The starting design is a 75-residue minibinder that lays three helices against a beta-lactamase domain protein from Metallosphaera.

Target sequence: MSIARIAKGVYMVAGKTYGYLANSYLIESEDTFYLVDTGGNEQPTELLRNVLEIAKEKTKSMNVILTSCLRDAAAGAKFLVDMINARIIIHERDSTGLRMGSCAKEEYPATSPFMVIREKKTRLGNLEIIRSSSPTQGSIILRNNDSLFVGASRLTPFDPKIKYIFGLYEYKRY

Starting design: MKKITAELTLKSGEKKKIDVEIDDSLKPEDRMGYLVTQLWDQVYQEQGEEVEDKFFEKFPEIKKEFDEEMKKLFE

Folding the sequences together gives this model.
């Protein structure tokens, strides 16, 4: 399978084309990579292979940002911690779900986050992080340039500079 | 606090009875999110998007409020 670069500095590393239940994206921002969500799979081997192909040596201890504790976002987090020493980042209001491996009636392998975000709005490098509080209390949206990463949050574009909305189940170009 | 009960018919033909609250004691930024959280908590995760869509089709004024609050997140 070939890896799709779907926007400048954005690669889809999991989704239906890889047999996954949910999308996961790799963001290249300056000399840093961020993995967004884990594909809704407890052992996302194909996702990891795609990440290794793109990020190579920068795959080790990669920052992994979970847009929520939903299984479709978080299920592969434990696997990535075990395989690449991933640094899991999640909002505080969803961190209990991750630590329990239980969120919205779904269970998955638990892990502890490397970092919790407590603010309503903050930055991680060039990424803006905003708590949307939907569909979980700790749901977040990321912004990198003209792209939004919305997880399962339902959002209509509001800013004409936004060209892409990347979600857990689909993405759209505007 | 306003309570809403509704029956939604899913694409499968399954009928879902849902109960949600609009909790005016919450900050505006959390109020609409909490409504959506309640929807997803009453169904399986794979049904969440459809239930949300069907609910908003039935209550378009609530959809307007949700969209307005989502826009405010980005100022």
């Amino acid at each position: 399978m070939s890896i799709a670069r779907i926007a400048k500095g954005v690669y889809m590393v999991a989704g239906k084309t890889y047999g996954y239940l949910a999308n996961s994206y790799l963001i290249e921002s300056e000399d840093t990579f961020y993995l967004v969500d884990t594909g809704g799979n407890e052992q996302p081997t194909e996702l990891l292979r795609n990440v290794l192909e793109i990020a190579k040596e920068k795959t080790k201890s990669m920052n992994v940002i979970l847009t929520s504790c939903l299984r479709d976002a978080a299920a592969g987090a434990k696997f990535l911690v075990d395989m690449i020493n991933a640094r899991i980042i999640i909002h505080e209001r969803d961190s209990t779900g991750l630590r329990m491996g239980s969120c919205a009636k779904e269970e998955y392998p638990a892990t502890s986050p490397f970092m919790v975000i407590r603010e309503k709005k903050t930055r991680l490098g060039n990424l803006e992080i905003i708590r949307s509080s939907s569909p979980t209390q700790g749901s977040i949206i990321l912004r990198n340039n003209d792209s939004l990463f919305v997880g399962a949050s339902r959002l209509t574009p509001f800013d004409p500079k936004i060209k892409y909305i990347f979600g857990l189940y689909e993405y759209k170009r505007y | 606090m306003k309570k809403i009960t509704a029956e939604l018919t899913l694409k499968s033909g399954e009928k879902k009875k849902i109960d949600v609250e609009i909790d005016d004691s919450l900050k505006p930024e959390d109020r609409m999110g909490y409504l959506v959280t309640q929807l997803w908590d009453q169904v399986y995760q794979e049904q969440g998007e459809e239930v949300e869509d069907k609910f908003f089709e039935k209550f378009p004024e609530i959809k307007k409020e949700f969209d307005e609050e989502m826009k405010k997140l980005f100022e």

Binder helix 1 covers the target's P135 and forms salt bridges with its R93 and R131. Helix 2 lies along target L70, R71, D72 and R154, while helix 3 reaches a hydrophobic patch around target L155 and F158. All structures and outcomes here are a model's predictions, plausible but never measured. Mutations are always in the binder, and each design modifies the best so far, called the working design.

The first design combines T37→S, E52→Q and F66→Y. T37 hydrogen-bonds to the backbone of target P135, E52 rests against target R154, and F66 meets target S134. When it comes to these mutations, predicted binding improves, and all are kept. S37 and Q52 only graze the target, but Y66 adds contact with R154 and a hydrogen bond to its backbone. The added hydroxyl may anchor the ring, though its contribution is not isolated.

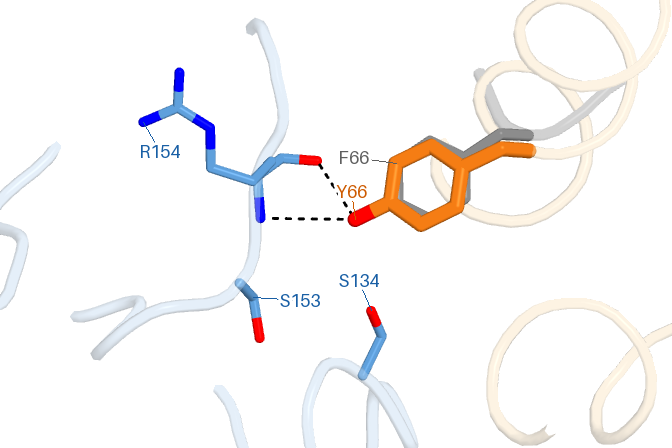
F66→Y beside target S134, S153 and R154, with the old side chain gray, the new one orange and target residues blue. Dashes in these pictures mark polar contacts in a single prediction; some don't hold up in repeat predictions, and the text doesn't count them.

Next come E29→D, G33→Q, Y34→Q and Q45→R. E29 pairs with target K120, G33 and Y34 skim target Q137, and Q45 nestles among target L70, R71, D72 and E106, with hydrogen bonds to the backbone. Once these are introduced, the modelled binder becomes weaker and is set aside. R45 gains salt bridges to D72 and E106, but gives up the backbone bonds and brings positive charge near R71. Binder D30 also loses its salt bridges, and either loss could matter.

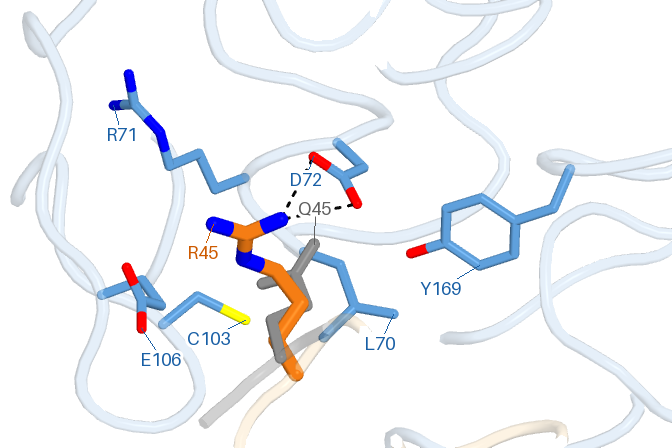
Q45→R among target L70, R71, D72 and E106.

E49→S, Q52→N and K71→H alter a salt bridge to target R154, a light touch on that arginine, and a contact with target F158, respectively. The resulting binder is predicted to be looser than the working design. H71 gains hydrogen bonds to target T156, but these apparently do not offset S49 falling short of R154 and binder Q45 leaving target L70 and R71.

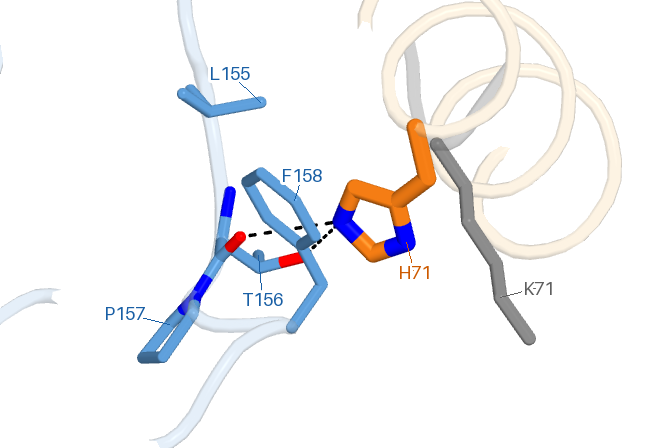
K71→H near target T156 and F158.

Q45→D, E49→Y and Q52→E change the glutamine beside target L70 to D72 and two neighbors of target R154. Carrying them, the binder is probably far weaker than the working design. E52 forms a salt bridge with R154 and Y49 reaches target A152, but D45 abandons its niche and sits near the like-charged target E106. That, together with binder Y66 losing R154, may explain the drop.

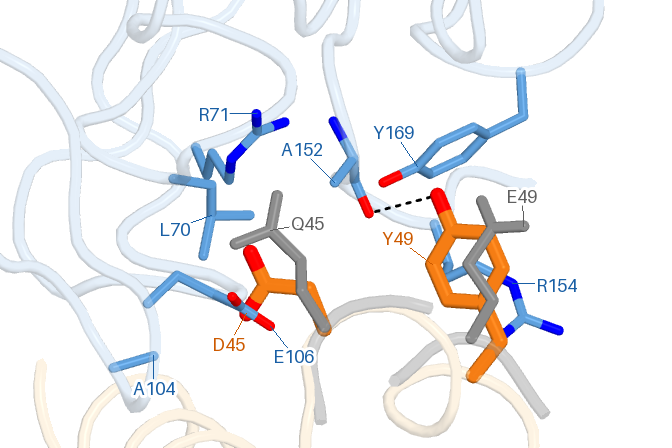
Q45→D and E49→Y near target R71, E106, A152 and R154.

A6→E, D41→N and Y44→D lie at the margins: A6 has no lasting contact, D41 brushes target A104 and K105, and Y44 brushes target E106. Predicted binding gets better, and this becomes the working design. The contacts do not explain why, since E6 and N41 add none and D44 places negative charge near E106.

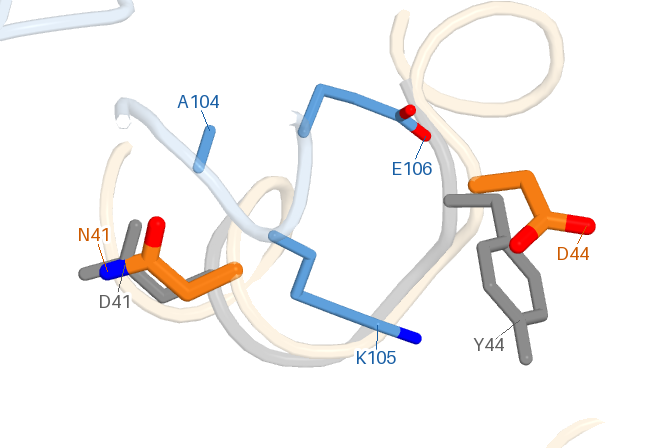
D41→N and Y44→D beside target A104, K105 and E106.

Y66→M, D67→G and L73→E all fall in helix 3. Y66 holds target R154, D67 grazes target T156, and L73 lies against target I130 and S132. With these introduced, the binder is expected to be much weaker, and the model cannot place it reliably. Plausibly the lost tyrosine, a helix-loosening glycine and a charge beside I130 undermine this helix's grip.

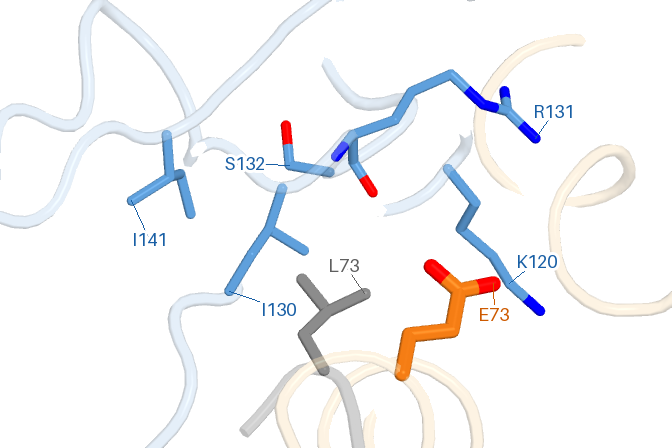
L73→E near target I130 and S132.

The next design has D30→E, W40→Y, E49→W and L73→Y. D30 pairs with target R93 and R131, W40 covers target L70, P135 and A152, E49 pairs with target R154, and L73 meets target I130. The result is a far looser binder in the model. E30 and Y73 keep much of the old contact, but Y40 no longer reaches L70 and W49 cannot form a salt bridge. New hydrogen bonds to the A152 backbone seem to be poor compensation.

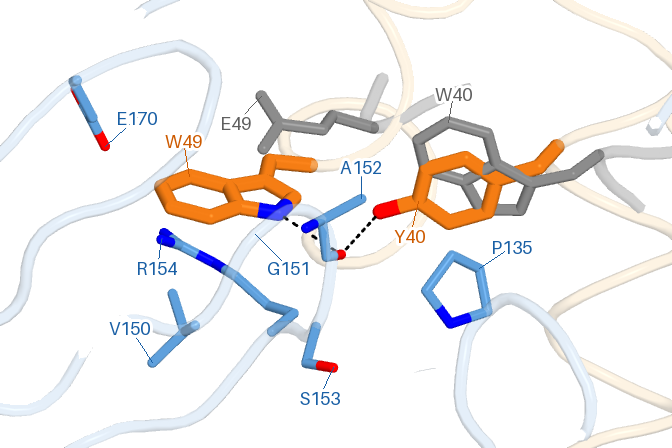
E49→W and W40→Y around target P135, A152 and R154.

D44→T, E49→R and F74→Y replace an acid near target E106, an acid paired with target R154, and a ring seated among target I130, I141, L148, L155 and F158. Carrying these, the binder is likely to be much weaker. R49 faces R154 with like charge, and Y74 loses I130 and L148, perhaps because its hydroxyl fits poorly in so hydrophobic a site.

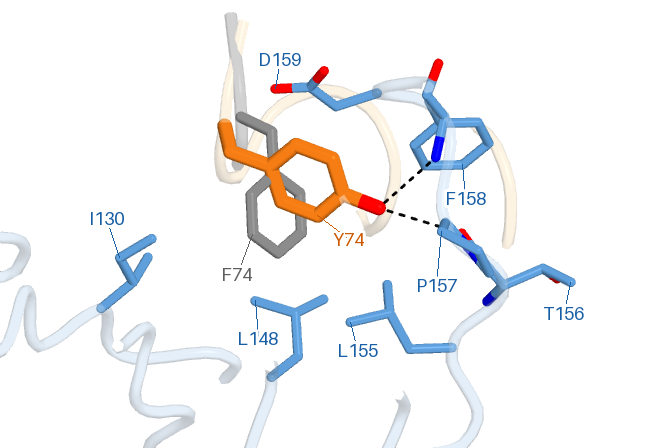
F74→Y near target I130, L148, L155 and F158.

N41→W and Q42→W change residues that skim target K105. They come with Q45→R, in the niche by target L70 to D72, and Q52→D, which replaces a contact with target R154. Here predicted binding gets far worse. The binder shifts on the target, W41 leans on K105, and W42 and D52 find no stable partner. R45 again trades backbone hydrogen bonds for salt bridges, suggesting that fit matters more than charge here.

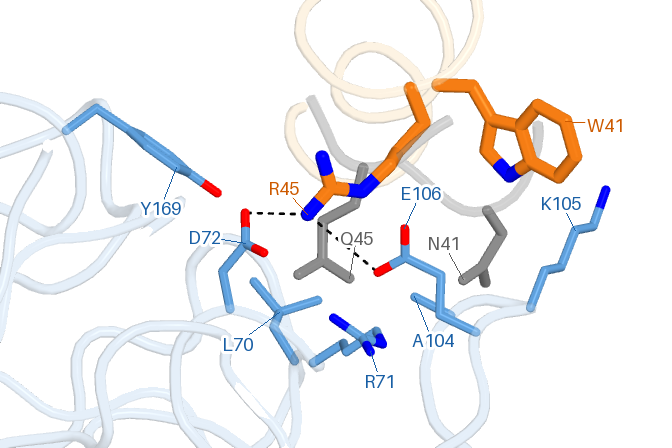
Q45→R and N41→W near target D72, K105 and E106.

D24→L, W40→Q, Q52→R and Y66→L alter a loop residue without lasting contacts, the tryptophan over target L70 and P135, and two residues against target R154. Once they are made, the modelled binder becomes much weaker, with no dependable placement. Removing both aromatic side chains while putting an arginine beside R154 is a plausible cause.

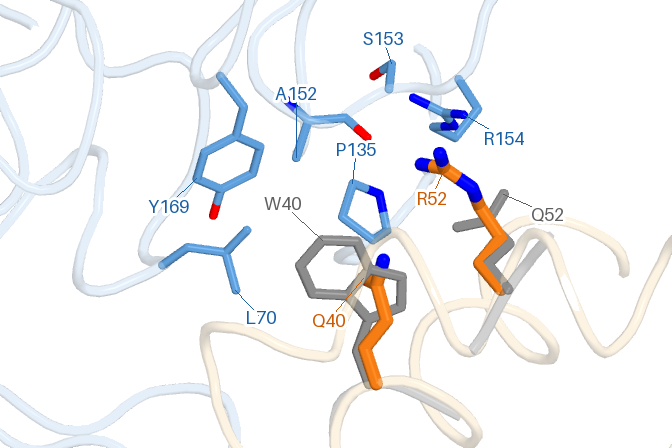
W40→Q and Q52→R, overlaid on the earlier design's pose, near target L70, P135 and R154.

In the design with K16→V, G48→A, D53→E and K71→R, the first two positions have no lasting target contact, D53 pairs with target R154, and K71 lies on target F158. It is predicted to bind more tightly and becomes the working design. E53 and binder R71 preserve the old contacts. Binder D44 gains a salt bridge to target K105 and binder F56 meets R154, although binder E49 lets go of that arginine. Valine suits a strand and alanine a helix, so a steadier fold may contribute.

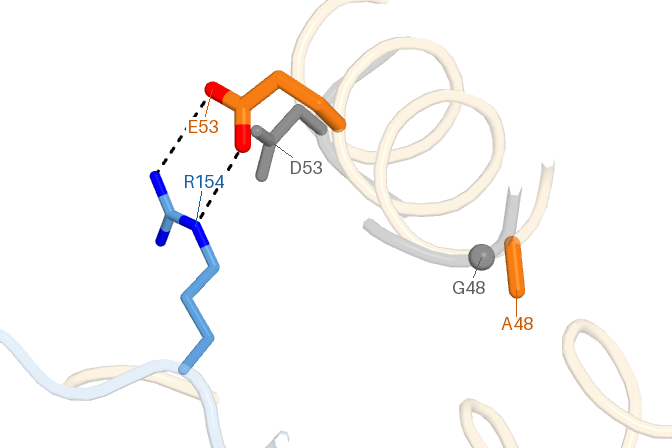
D53→E and G48→A near target R154.

E29→A, V36→Y, Q45→F and R71→S affect the salt bridge to target K120, a contact with target P135, the niche by target D72, and a contact with target F158. Carrying them, the binder is probably far weaker, and its position becomes uncertain. F45 cannot make glutamine's side-chain hydrogen bonds and Y36 may crowd P135, but the causes cannot be separated.

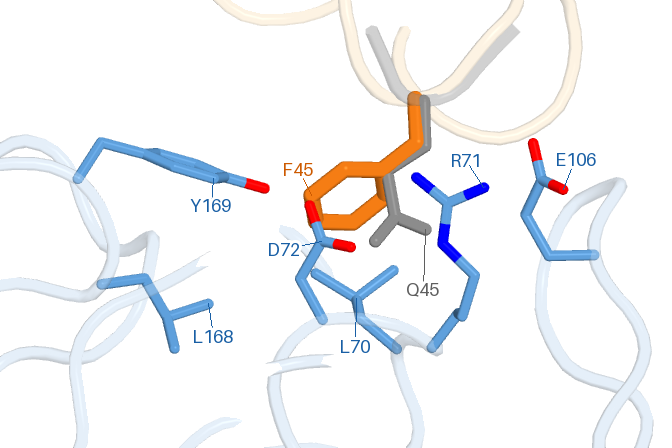
Q45→F, overlaid on the earlier design's pose, near target L70, R71, D72 and E106.

D30→N, E53→R, D67→R and E75→Q each replace an acid. D30 pairs with target R93 and R131, E53 and D67 pair with target R154, and the backbone of E75 bonds to target K121. Predicted binding falls sharply, and no convincing complex emerges. The likely reason is that attraction to the target's arginines is removed or turned into repulsion.

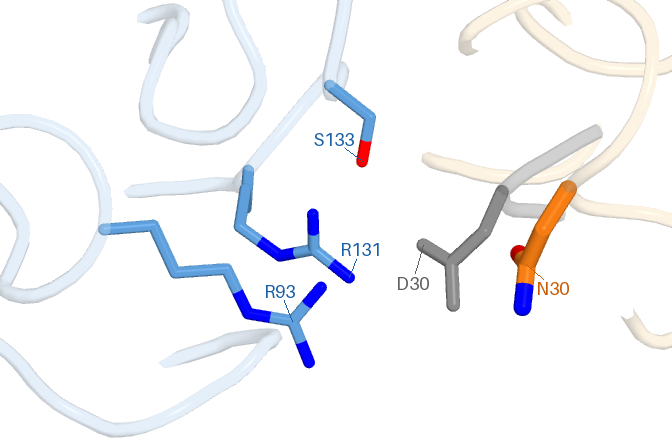
D30→N, overlaid on the earlier design's pose, near target R93 and R131.

S37→H, V43→Q and K63→D change residues that brush target P135 and T136, brush target K105, and sit near the like-charged target R154, respectively. With these in place, the binder is expected to become much weaker. Yet H37 gains contact with target T136 and Q137, and D63 forms a salt bridge with R154. Binder Q45 moves its hydrogen bond off the backbone of target D72, but the contacts offer no clear explanation for so large a drop.

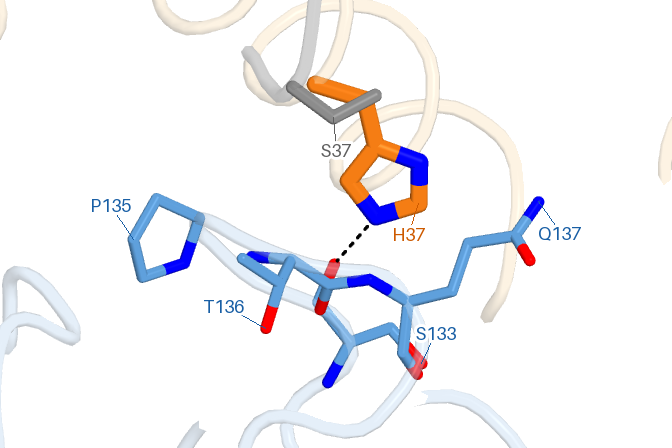
S37→H beside target P135, T136 and Q137.

E29→R and D44→G replace salt-bridge partners of target K120 and K105. With them come E49→D, at a contact with target Y169, and Y66→K, at the ring against target S134 and R154. The resulting binder is looser than the working design in the model. R29 bonds to the backbone of target R131 and D49 pairs with R154, but both lysine bridges vanish. K66 retains only S134, and binder E53 and F56 also lose R154, which probably adds to the cost.

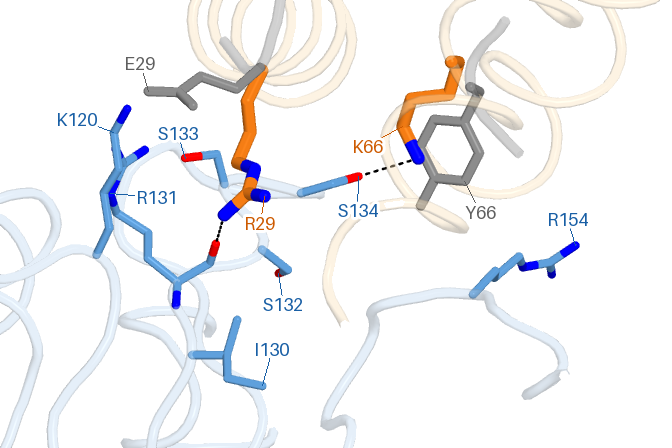
Y66→K and E29→R near target K120, R131, S134 and R154.

E49→K, F56→Y, D67→F and L73→P alter a contact with target Y169, a contact and a salt bridge with target R154, and the leucine whose backbone bonds to target K121. Carrying these, the binder is probably far weaker, and the model finds no trustworthy position for it. Proline may distort the end of helix 3, while the binder's surface near R154 becomes less acidic.

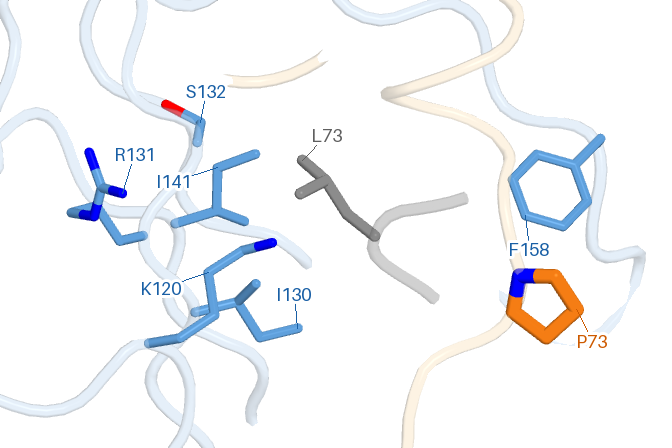
L73→P, overlaid on the earlier design's pose, near target I130, R131 and S132.

The best design overall is therefore the last working design, carrying A6→E, K16→V, T37→S, D41→N, Y44→D, G48→A, E52→Q, D53→E, F66→Y and K71→R. Its predicted binding is far better than that of the start, and its interface is modelled with confidence.

Final design: MKKITEELTLKSGEKVKIDVEIDDSLKPEDRMGYLVSQLWNQVDQEQAEEVQEKFFEKFPEIKKEYDEEMRKLFE

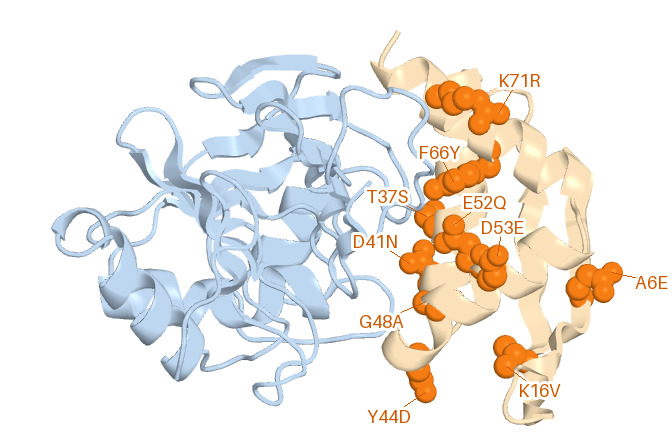
The final complex, with the target pale blue, the binder pale orange and side chains that differ from the start as orange spheres.

The predictions favor a binder with hydrophobic anchors and well-placed acids, although every mutation was tested in company, so each preference is an inference. Binder V36 and W40 cover target P135, with the tryptophan also reaching target L70. Binder M70, L73 and F74 cover the patch spanning target I130 to F158, where position 74 appears to want an unsubstituted phenyl ring. Glutamine at binder position 45 suits the niche by target D72, and tyrosine at position 66 both contacts target R154 and bonds to its backbone. Acids at binder positions 29, 30, 53 and 67 meet target K120, R93, R131 and R154.

The predictions argue against adding positive charge near those basic residues, replacing binder Q45, shrinking binder W40 or Y66, and putting a charge or proline at position 73. An extra salt bridge or hydrogen bond is no guarantee of improvement, especially when the existing anchors give way.